Reading an antibody interface through its mutations

The starting design is an antibody Fv set against a Protein NO VEIN C-terminal domain-containing protein from Actinomycetes. All structures and outcomes here are computed predictions, and none has been verified by measurement.

Target sequence: MPEIVSNRAVEQAAIEYVIAREREEGRLARDTRGTGAAADVDSPPRTIEVKAYGRSARGTDLWLEVRQIEEARRNPDFYIYVVENVRQGSPELFTLKVLGGQRLVHLIQRAKEQRYYTVPWPVADYDAG

Starting design: VH: QVQLVQSGAEVKKPGASVKVSCKASGYTFTDYTMHWVRQAPGQGLEWMGYILLLNGAAKYHQNFKDRVTMTRDTSISTAYMELSRLRSDDTAVYYCARSLHELAPHDPIGYWGQGTTVTVSS VL: DIVMSQSPSSLSASVGDRVTITCKSSQSLRDFEDNKNMLAWYQQKPGKSPKLLIYWADTLQSGVPDRFSGSGSGTDFTLTISSLQPEDFATYYCQQSKNGYTFGQGTKLEIK

Co-folded model of the target and the binder:
Amino acid sequence: MPEIVSNRAVEQAAIEYVIAREREEGRLARDTRGTGAAADVDSPPRTIEVKAYGRSARGTDLWLEVRQIEEARRNPDFYIYVVENVRQGSPELFTLKVLGGQRLVHLIQRAKEQRYYTVPWPVADYDAG
Amino acid sequence: QVQLVQSGAEVKKPGASVKVSCKASGYTFTDYTMHWVRQAPGQGLEWMGYILLLNGAAKYHQNFKDRVTMTRDTSISTAYMELSRLRSDDTAVYYCARSLHELAPHDPIGYWGQGTTVTVSS
Amino acid sequence: DIVMSQSPSSLSASVGDRVTITCKSSQSLRDFEDNKNMLAWYQQKPGKSPKLLIYWADTLQSGVPDRFSGSGSGTDFTLTISSLQPEDFATYYCQQSKNGYTFGQGTKLEIK
Repeated sequence: MPEIVSNRAVEQAAIEYVIAREREEGRLARDTRGTGAAADVDSPPRTIEVKAYGRSARGTDLWLEVRQIEEARRNPDFYIYVVENVRQGSPELFTLKVLGGQRLVHLIQRAKEQRYYTVPWPVADYDAG
Repeated sequence: QVQLVQSGAEVKKPGASVKVSCKASGYTFTDYTMHWVRQAPGQGLEWMGYILLLNGAAKYHQNFKDRVTMTRDTSISTAYMELSRLRSDDTAVYYCARSLHELAPHDPIGYWGQGTTVTVSS
Repeated sequence: DIVMSQSPSSLSASVGDRVTITCKSSQSLRDFEDNKNMLAWYQQKPGKSPKLLIYWADTLQSGVPDRFSGSGSGTDFTLTISSLQPEDFATYYCQQSKNGYTFGQGTKLEIK
């Protein structure tokens, strides 16, 4: 399999992998990105956020949006699927960690909120400088 | 020693509500999931739902979703199940039951309370 | 819901007999996260709460006698009592935990 070389392609490969695995388990999984949903994959009864890593996630922080933290706290069927080793390109070599239920609730108790500002920089202002 | 002690028997009229309590001891209350299961006279076991005791989030079986509420009070290690708009076919023994392991999704039910008989009659 | 069907609904057997009870699910109970079958067996004696015997289809719960064993995978599961004892008369339930929680209808075991 050709190596996967962009972050967007890594994410896409991971989501396809998760959907395939969910369908093997007998769940009707579908991609819900861009639908206003809090998560990437709907696989009834599960709501799944996919975190894709080209290599290992070991020793790194999980980054969740506020909506995802809120969903994890209120929905017992909210899951985080961590897909690792995606850049080498062969799905047979991907690894998967599944976080849900009490395990996920316990983990996110240690969440640290990060704040930052976005500052619009219109082309006109950029060109004037 | 894991111990789940439930509140006493209740007799209710149709249309009323019942709230059953389940006091836990012998383990860290919030590390586990608490299930509620009922059993009508002469019938099998019927799963009603569970509550994640750490944060109070609950999942209900579709048959009870509009009528059941599961809560807990962590300061006294007690879980509650409230069933509203009671009907005669809600007559049953109601059990609280703790998950077998901590932190595991899809965990089996491990330990059961003694049961609370709820009788609904006109 | 995943439907759980037990057979037989009831049976009679003598002390010392080998007894088997089967449980069939409407969907595979294999869970890829742990590579386990999400199937448990419970014993319930008259007037008592259920007691967990076996989880993950074949793992014996602590304190349960080793004459109890579980087997099967996917959709077909069996509880076996290798040498029936007088205290084993009870109703037995299988239960899935792959998608929600669903019990079988029960199997009543009577000792002759």

Residues are numbered sequentially along each chain, not by an antibody scheme. The heavy-chain CDR-H2 loop lies across target P76 and D77 and the helix spanning target Q102 to Q109. CDR-H3 reaches that helix and target R46, while the light-chain CDR-L1 loop meets target E25, R46 and V98. Each variant is built on the best design so far, called the working design, and compared with it.

1. Heavy-chain L53D puts a carboxylate in place of a CDR-H2 leucine that only grazes target Q102. Can this variant out-bind the working design? No, it is predicted to fall short. No reliable pose emerges, so contacts cannot explain the loss, though a charge may be costly at a site partly shielded from water. The leucine stays.

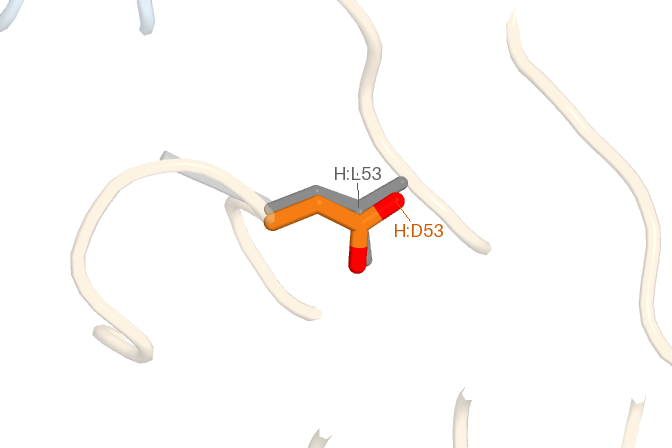
Heavy-chain L53D, with the old side chain gray and the new one orange; target residues, blue in the close-ups, are too distant to be drawn here. The close-ups each come from a single predicted structure, whose polar contacts are dashed; a bond that most other predictions lack is treated as absent in the text.

2. Heavy-chain P105V replaces a CDR-H3 proline that brushes target Y79, G100 and R103. What does this do to recognition of the target? Predicted recognition looks essentially the same. Valine rests against target G100, and light-chain K98 settles against target E25, but this extra packing apparently adds little. The working design is unchanged.

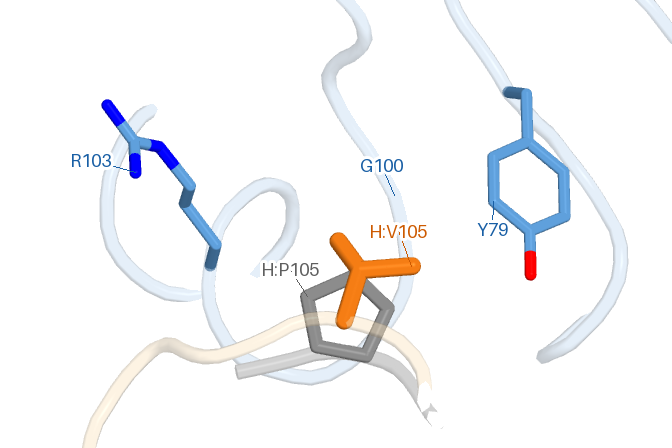
Heavy-chain P105V with target Y79, G100 and R103.

3. Light-chain E33R reverses the charge of a CDR-L1 glutamate that forms a salt bridge with target R46 and leans on target V98. Does it leave binding better or worse? Far worse, by prediction, and the mutation is dropped. The variant cannot be placed reliably on the target, probably because an attraction to target R46 has become a repulsion between arginines.

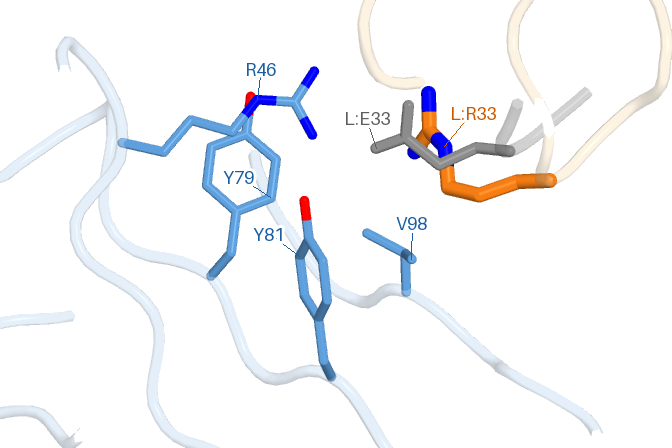
Light-chain E33R with target R46, Y79, Y81 and V98.

4. Heavy-chain L103H changes a CDR-H3 leucine that lies against target Q102 and H106 and makes a backbone hydrogen bond to target R103. Does this affect binding? It doesn't appear to in the model. Histidine retains only the contact with target H106, which suggests that the position has some tolerance. Leucine is kept.

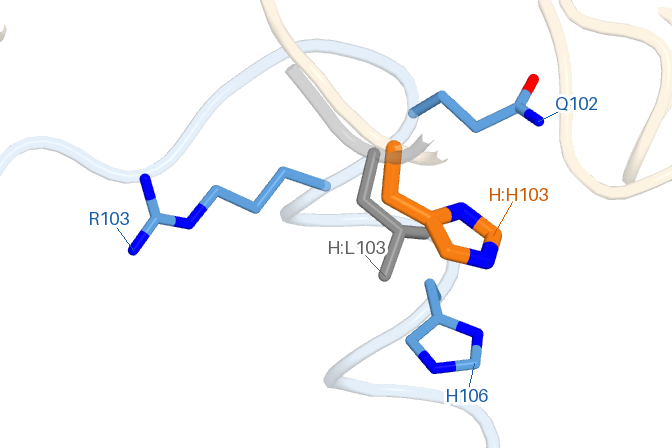
Heavy-chain L103H with target Q102, R103 and H106.

5. Heavy-chain H106Y replaces the CDR-H3 histidine that hydrogen-bonds to target R46. Gain, loss, or wash? A large predicted loss, so histidine stays. There is no dependable pose to inspect, but tyrosine is longer and its hydroxyl probably cannot stand in for a histidine ring nitrogen.

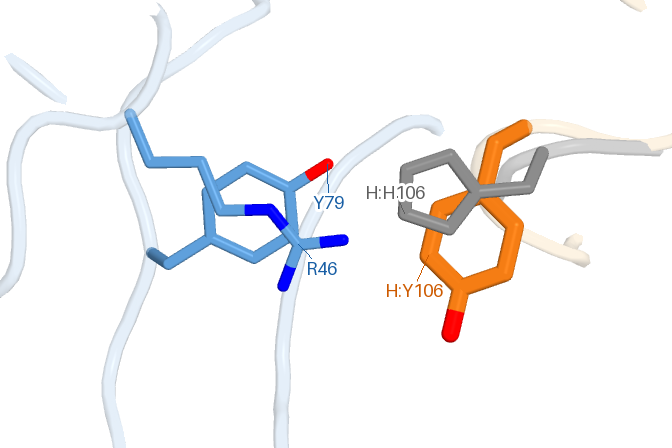
Heavy-chain H106Y with target R46 and Y79.

6. Heavy-chain H106F swaps the same partner of target R46 for a nonpolar ring. Can this variant beat the working design? No, its predicted binding falls far short, again without a trustworthy pose. Since both larger rings fail, the site likely depends on histidine's compact shape, its hydrogen-bonding geometry, or both. The mutation is set aside.

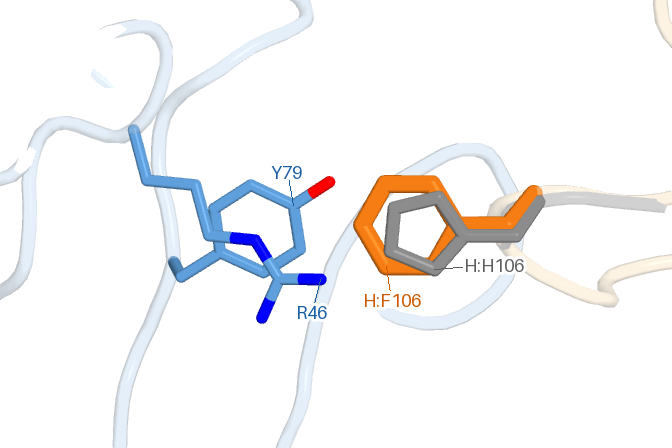
Heavy-chain H106F with target R46 and Y79.

7. Heavy-chain T30Y/light-chain E33R alters a CDR-H1 threonine with a backbone hydrogen bond to target Q102, along with the glutamate that meets target R46 and V98. How does recognition respond? It is predicted to suffer badly, and neither mutation is kept. The pose is too uncertain to show contacts. Light-chain E33R does severe damage alone and could account for this result, leaving the tyrosine's own effect unknown.

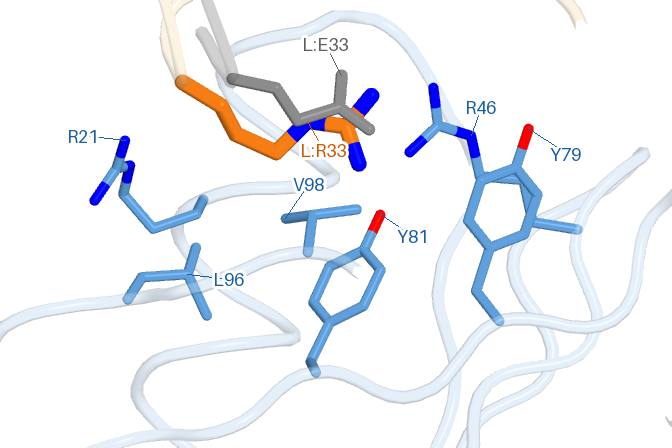
Light-chain E33R, with the variant laid onto the working design's pose, among target R21, R46, Y79, Y81, L96 and V98.

8. Heavy-chain L52F enlarges a CDR-H2 leucine nestled against target P76, G101 and Q102. Is binding better or worse for it? Far better, the model predicts. Phenylalanine keeps those contacts and also reaches target V105, while heavy-chain L54 gains a backbone hydrogen bond to target Q102 and heavy-chain T30 loses one. The broad ring probably fills the space between the target's loop and helix more completely, burying more nonpolar surface. This variant becomes the working design.

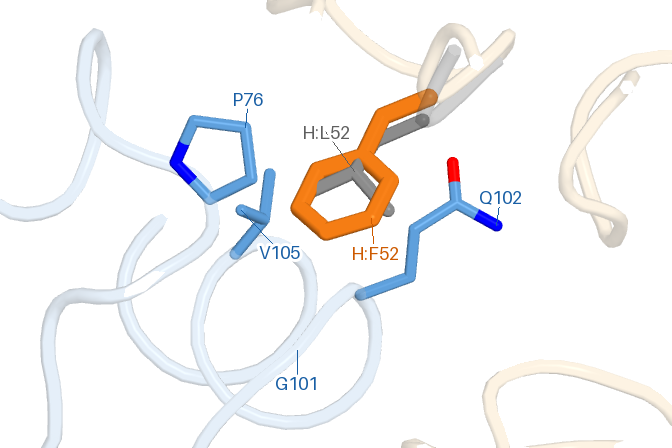
Heavy-chain L52F with target P76, G101, Q102 and V105.

9. Heavy-chain P105D/light-chain D31L changes a proline now skimming target G100, G101 and R103, and an aspartate close to the like-charged target E25. Does the pair affect binding? It seems to: predicted binding improves, and both mutations carry forward. Heavy-chain D105 hydrogen-bonds to target Y79 and contacts both it and G101, while light-chain L31 sits loosely by target E25, R27 and R46. Heavy-chain D31 gains a backbone hydrogen bond to target Q102, and heavy-chain L103 loses its bond to target R103. The bond to the tyrosine and the relief of charge repulsion may both help, but their effects cannot be separated.

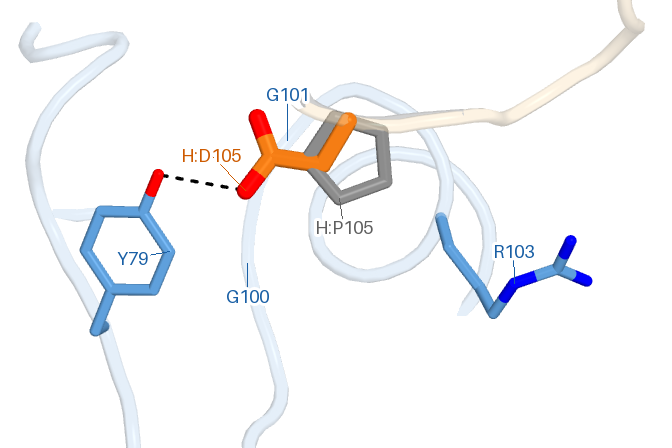
Heavy-chain P105D with target Y79, G100, G101 and R103.

10. Heavy-chain L53T/light-chain D34Q replaces a leucine that now has a backbone hydrogen bond to target Q102, and an aspartate with no lasting target contact. Is that a gain, a loss, or a wash? A predicted gain, and both join the working design. Threonine keeps the backbone bond, glutamine finds no steady partner, and heavy-chain D31 loses its bond to target Q102. These contacts do not explain the improvement, and neither mutation can be credited alone.

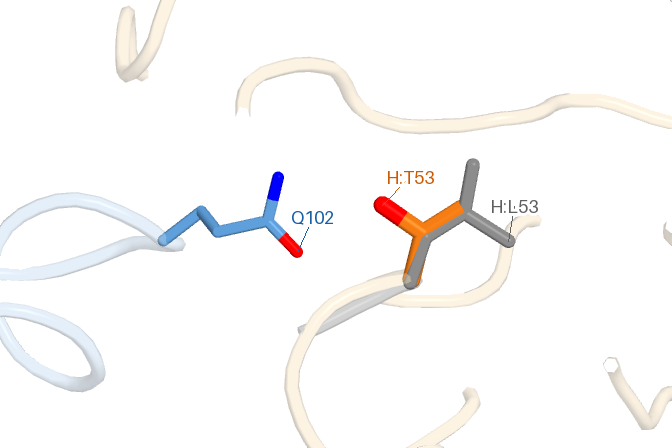
Heavy-chain L53T with target Q102.

11. Heavy-chain D31T/F52T changes an aspartate at the fringe of target Q102 and the phenylalanine that covers target P76, G101, Q102 and V105. Can this variant bind more tightly than the working design? No, it is predicted to fall short and is dropped. Heavy-chain T31 only grazes target Q102 and H106. Heavy-chain T52 gives up target P76 and G101, and its neighbours T53 and L54 lose their backbone bonds to target Q102, with L54 also losing its packing there. Removing the ring is the likelier cause, although the pairing leaves that unproven.

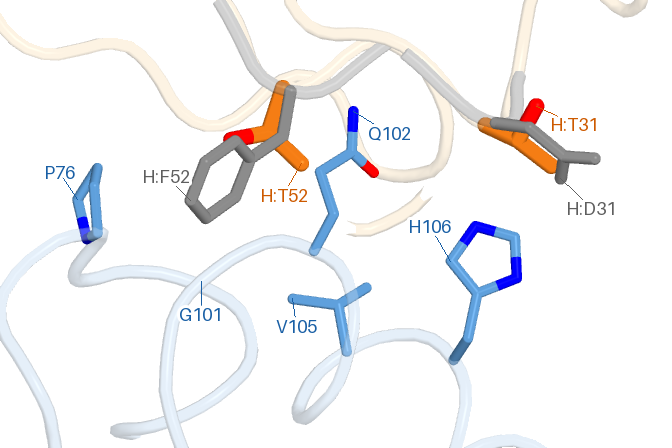
Heavy-chain D31T/F52T with target P76, G101, Q102, V105 and H106.

12. Heavy-chain Y50F/light-chain L31Q removes the hydroxyl from a tyrosine resting on target P76 and replaces the leucine near target E25, R27 and R46. What happens to recognition? It looks essentially the same in the model, so neither is adopted. Heavy-chain F50 still meets target P76, suggesting that the ring is what matters. Light-chain Q31 adds a hydrogen bond to target R27, which may simply replace bonds to water.

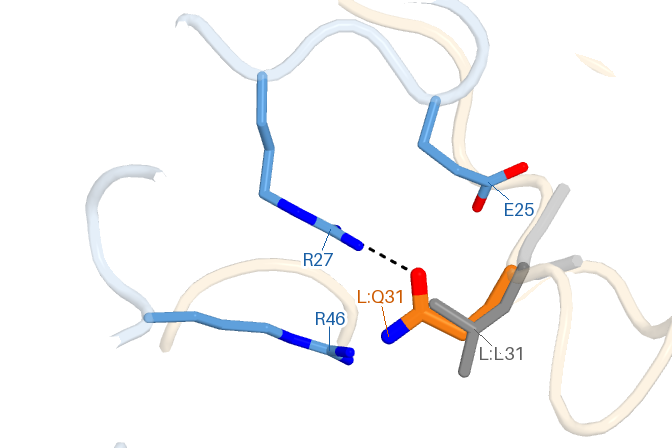
Light-chain L31Q with target E25, R27 and R46.

13. Heavy-chain D105R reverses the charge of the aspartate that touches and hydrogen-bonds to target Y79. Does binding come out better or worse? Far worse, by prediction, so aspartate stays. Arginine spreads over target Y79, V98, G100 and G101 and bonds to the backbone of V98. However, it loses the hydrogen bond to target Y79 and brings positive charge close to target R46, costs that likely outweigh the wider contact.

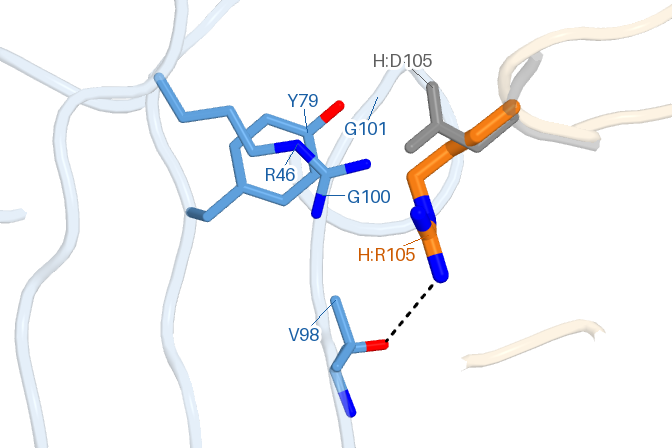
Heavy-chain D105R with target R46, Y79, V98, G100 and G101.

14. Heavy-chain D107S/light-chain R30H changes an aspartate with no stable target contact and an arginine that by now only brushes target E25. Gain, loss, or wash? A predicted wash, and neither is kept. The new side chains are as peripheral as the old ones, which probably explains the tie. Elsewhere, heavy-chain L103 regains its backbone bond to target R103, while heavy-chain Y32 loses one to target Q102.

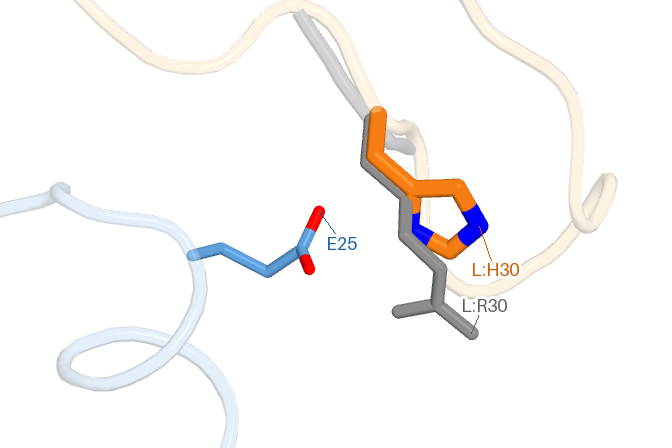
Light-chain R30H with target E25.

The best design overall is variant 10, carrying heavy-chain L52F/L53T/P105D and light-chain D31L/D34Q. It is predicted to bind far better than the starting design, and its interface is modelled with confidence.

Final design: VH: QVQLVQSGAEVKKPGASVKVSCKASGYTFTDYTMHWVRQAPGQGLEWMGYIFTLNGAAKYHQNFKDRVTMTRDTSISTAYMELSRLRSDDTAVYYCARSLHELADHDPIGYWGQGTTVTVSS VL: DIVMSQSPSSLSASVGDRVTITCKSSQSLRLFEQNKNMLAWYQQKPGKSPKLLIYWADTLQSGVPDRFSGSGSGTDFTLTISSLQPEDFATYYCQQSKNGYTFGQGTKLEIK

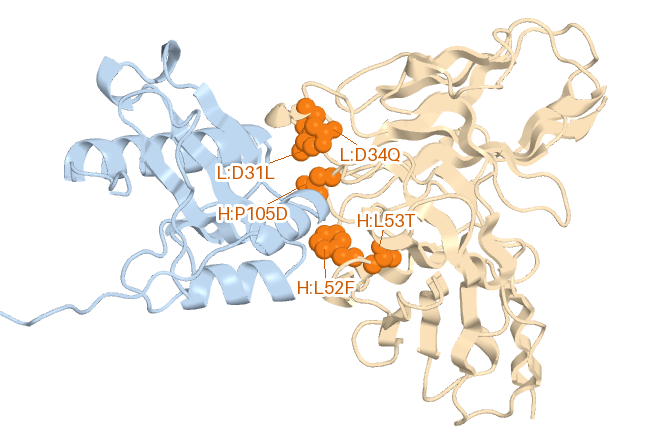
The whole final complex, with the target pale blue, the binder pale orange and the side chains that differ from the start as orange spheres.

So what does this target want from a binder? Between target P76 and the helix bearing Q102 and V105, the predictions favor broad nonpolar packing. Phenylalanine at heavy-chain 52 is the clearest gain, flanked by an aromatic ring at heavy-chain 50 and by heavy-chain L54. Backbone hydrogen bonds to target Q102 and a salt bridge from heavy-chain K59 to target D77 complete this patch.

Around target R46 and Y79, the predictions favor well-matched polar partners: glutamate at light-chain 33, histidine at heavy-chain 106 and, on evidence from a paired change, aspartate at heavy-chain 105. Threonine at heavy-chain 53 and neutral residues at light-chain 31 and 34 also belong to favored pairs, with their individual contributions unresolved.

The changes to avoid, on these predictions, are arginine at light-chain 33 or heavy-chain 105, tyrosine or phenylalanine at heavy-chain 106, aspartate at heavy-chain 53, and probably a small side chain at heavy-chain 52. Near target R46, suitable charge and shape appear to matter more than added contact.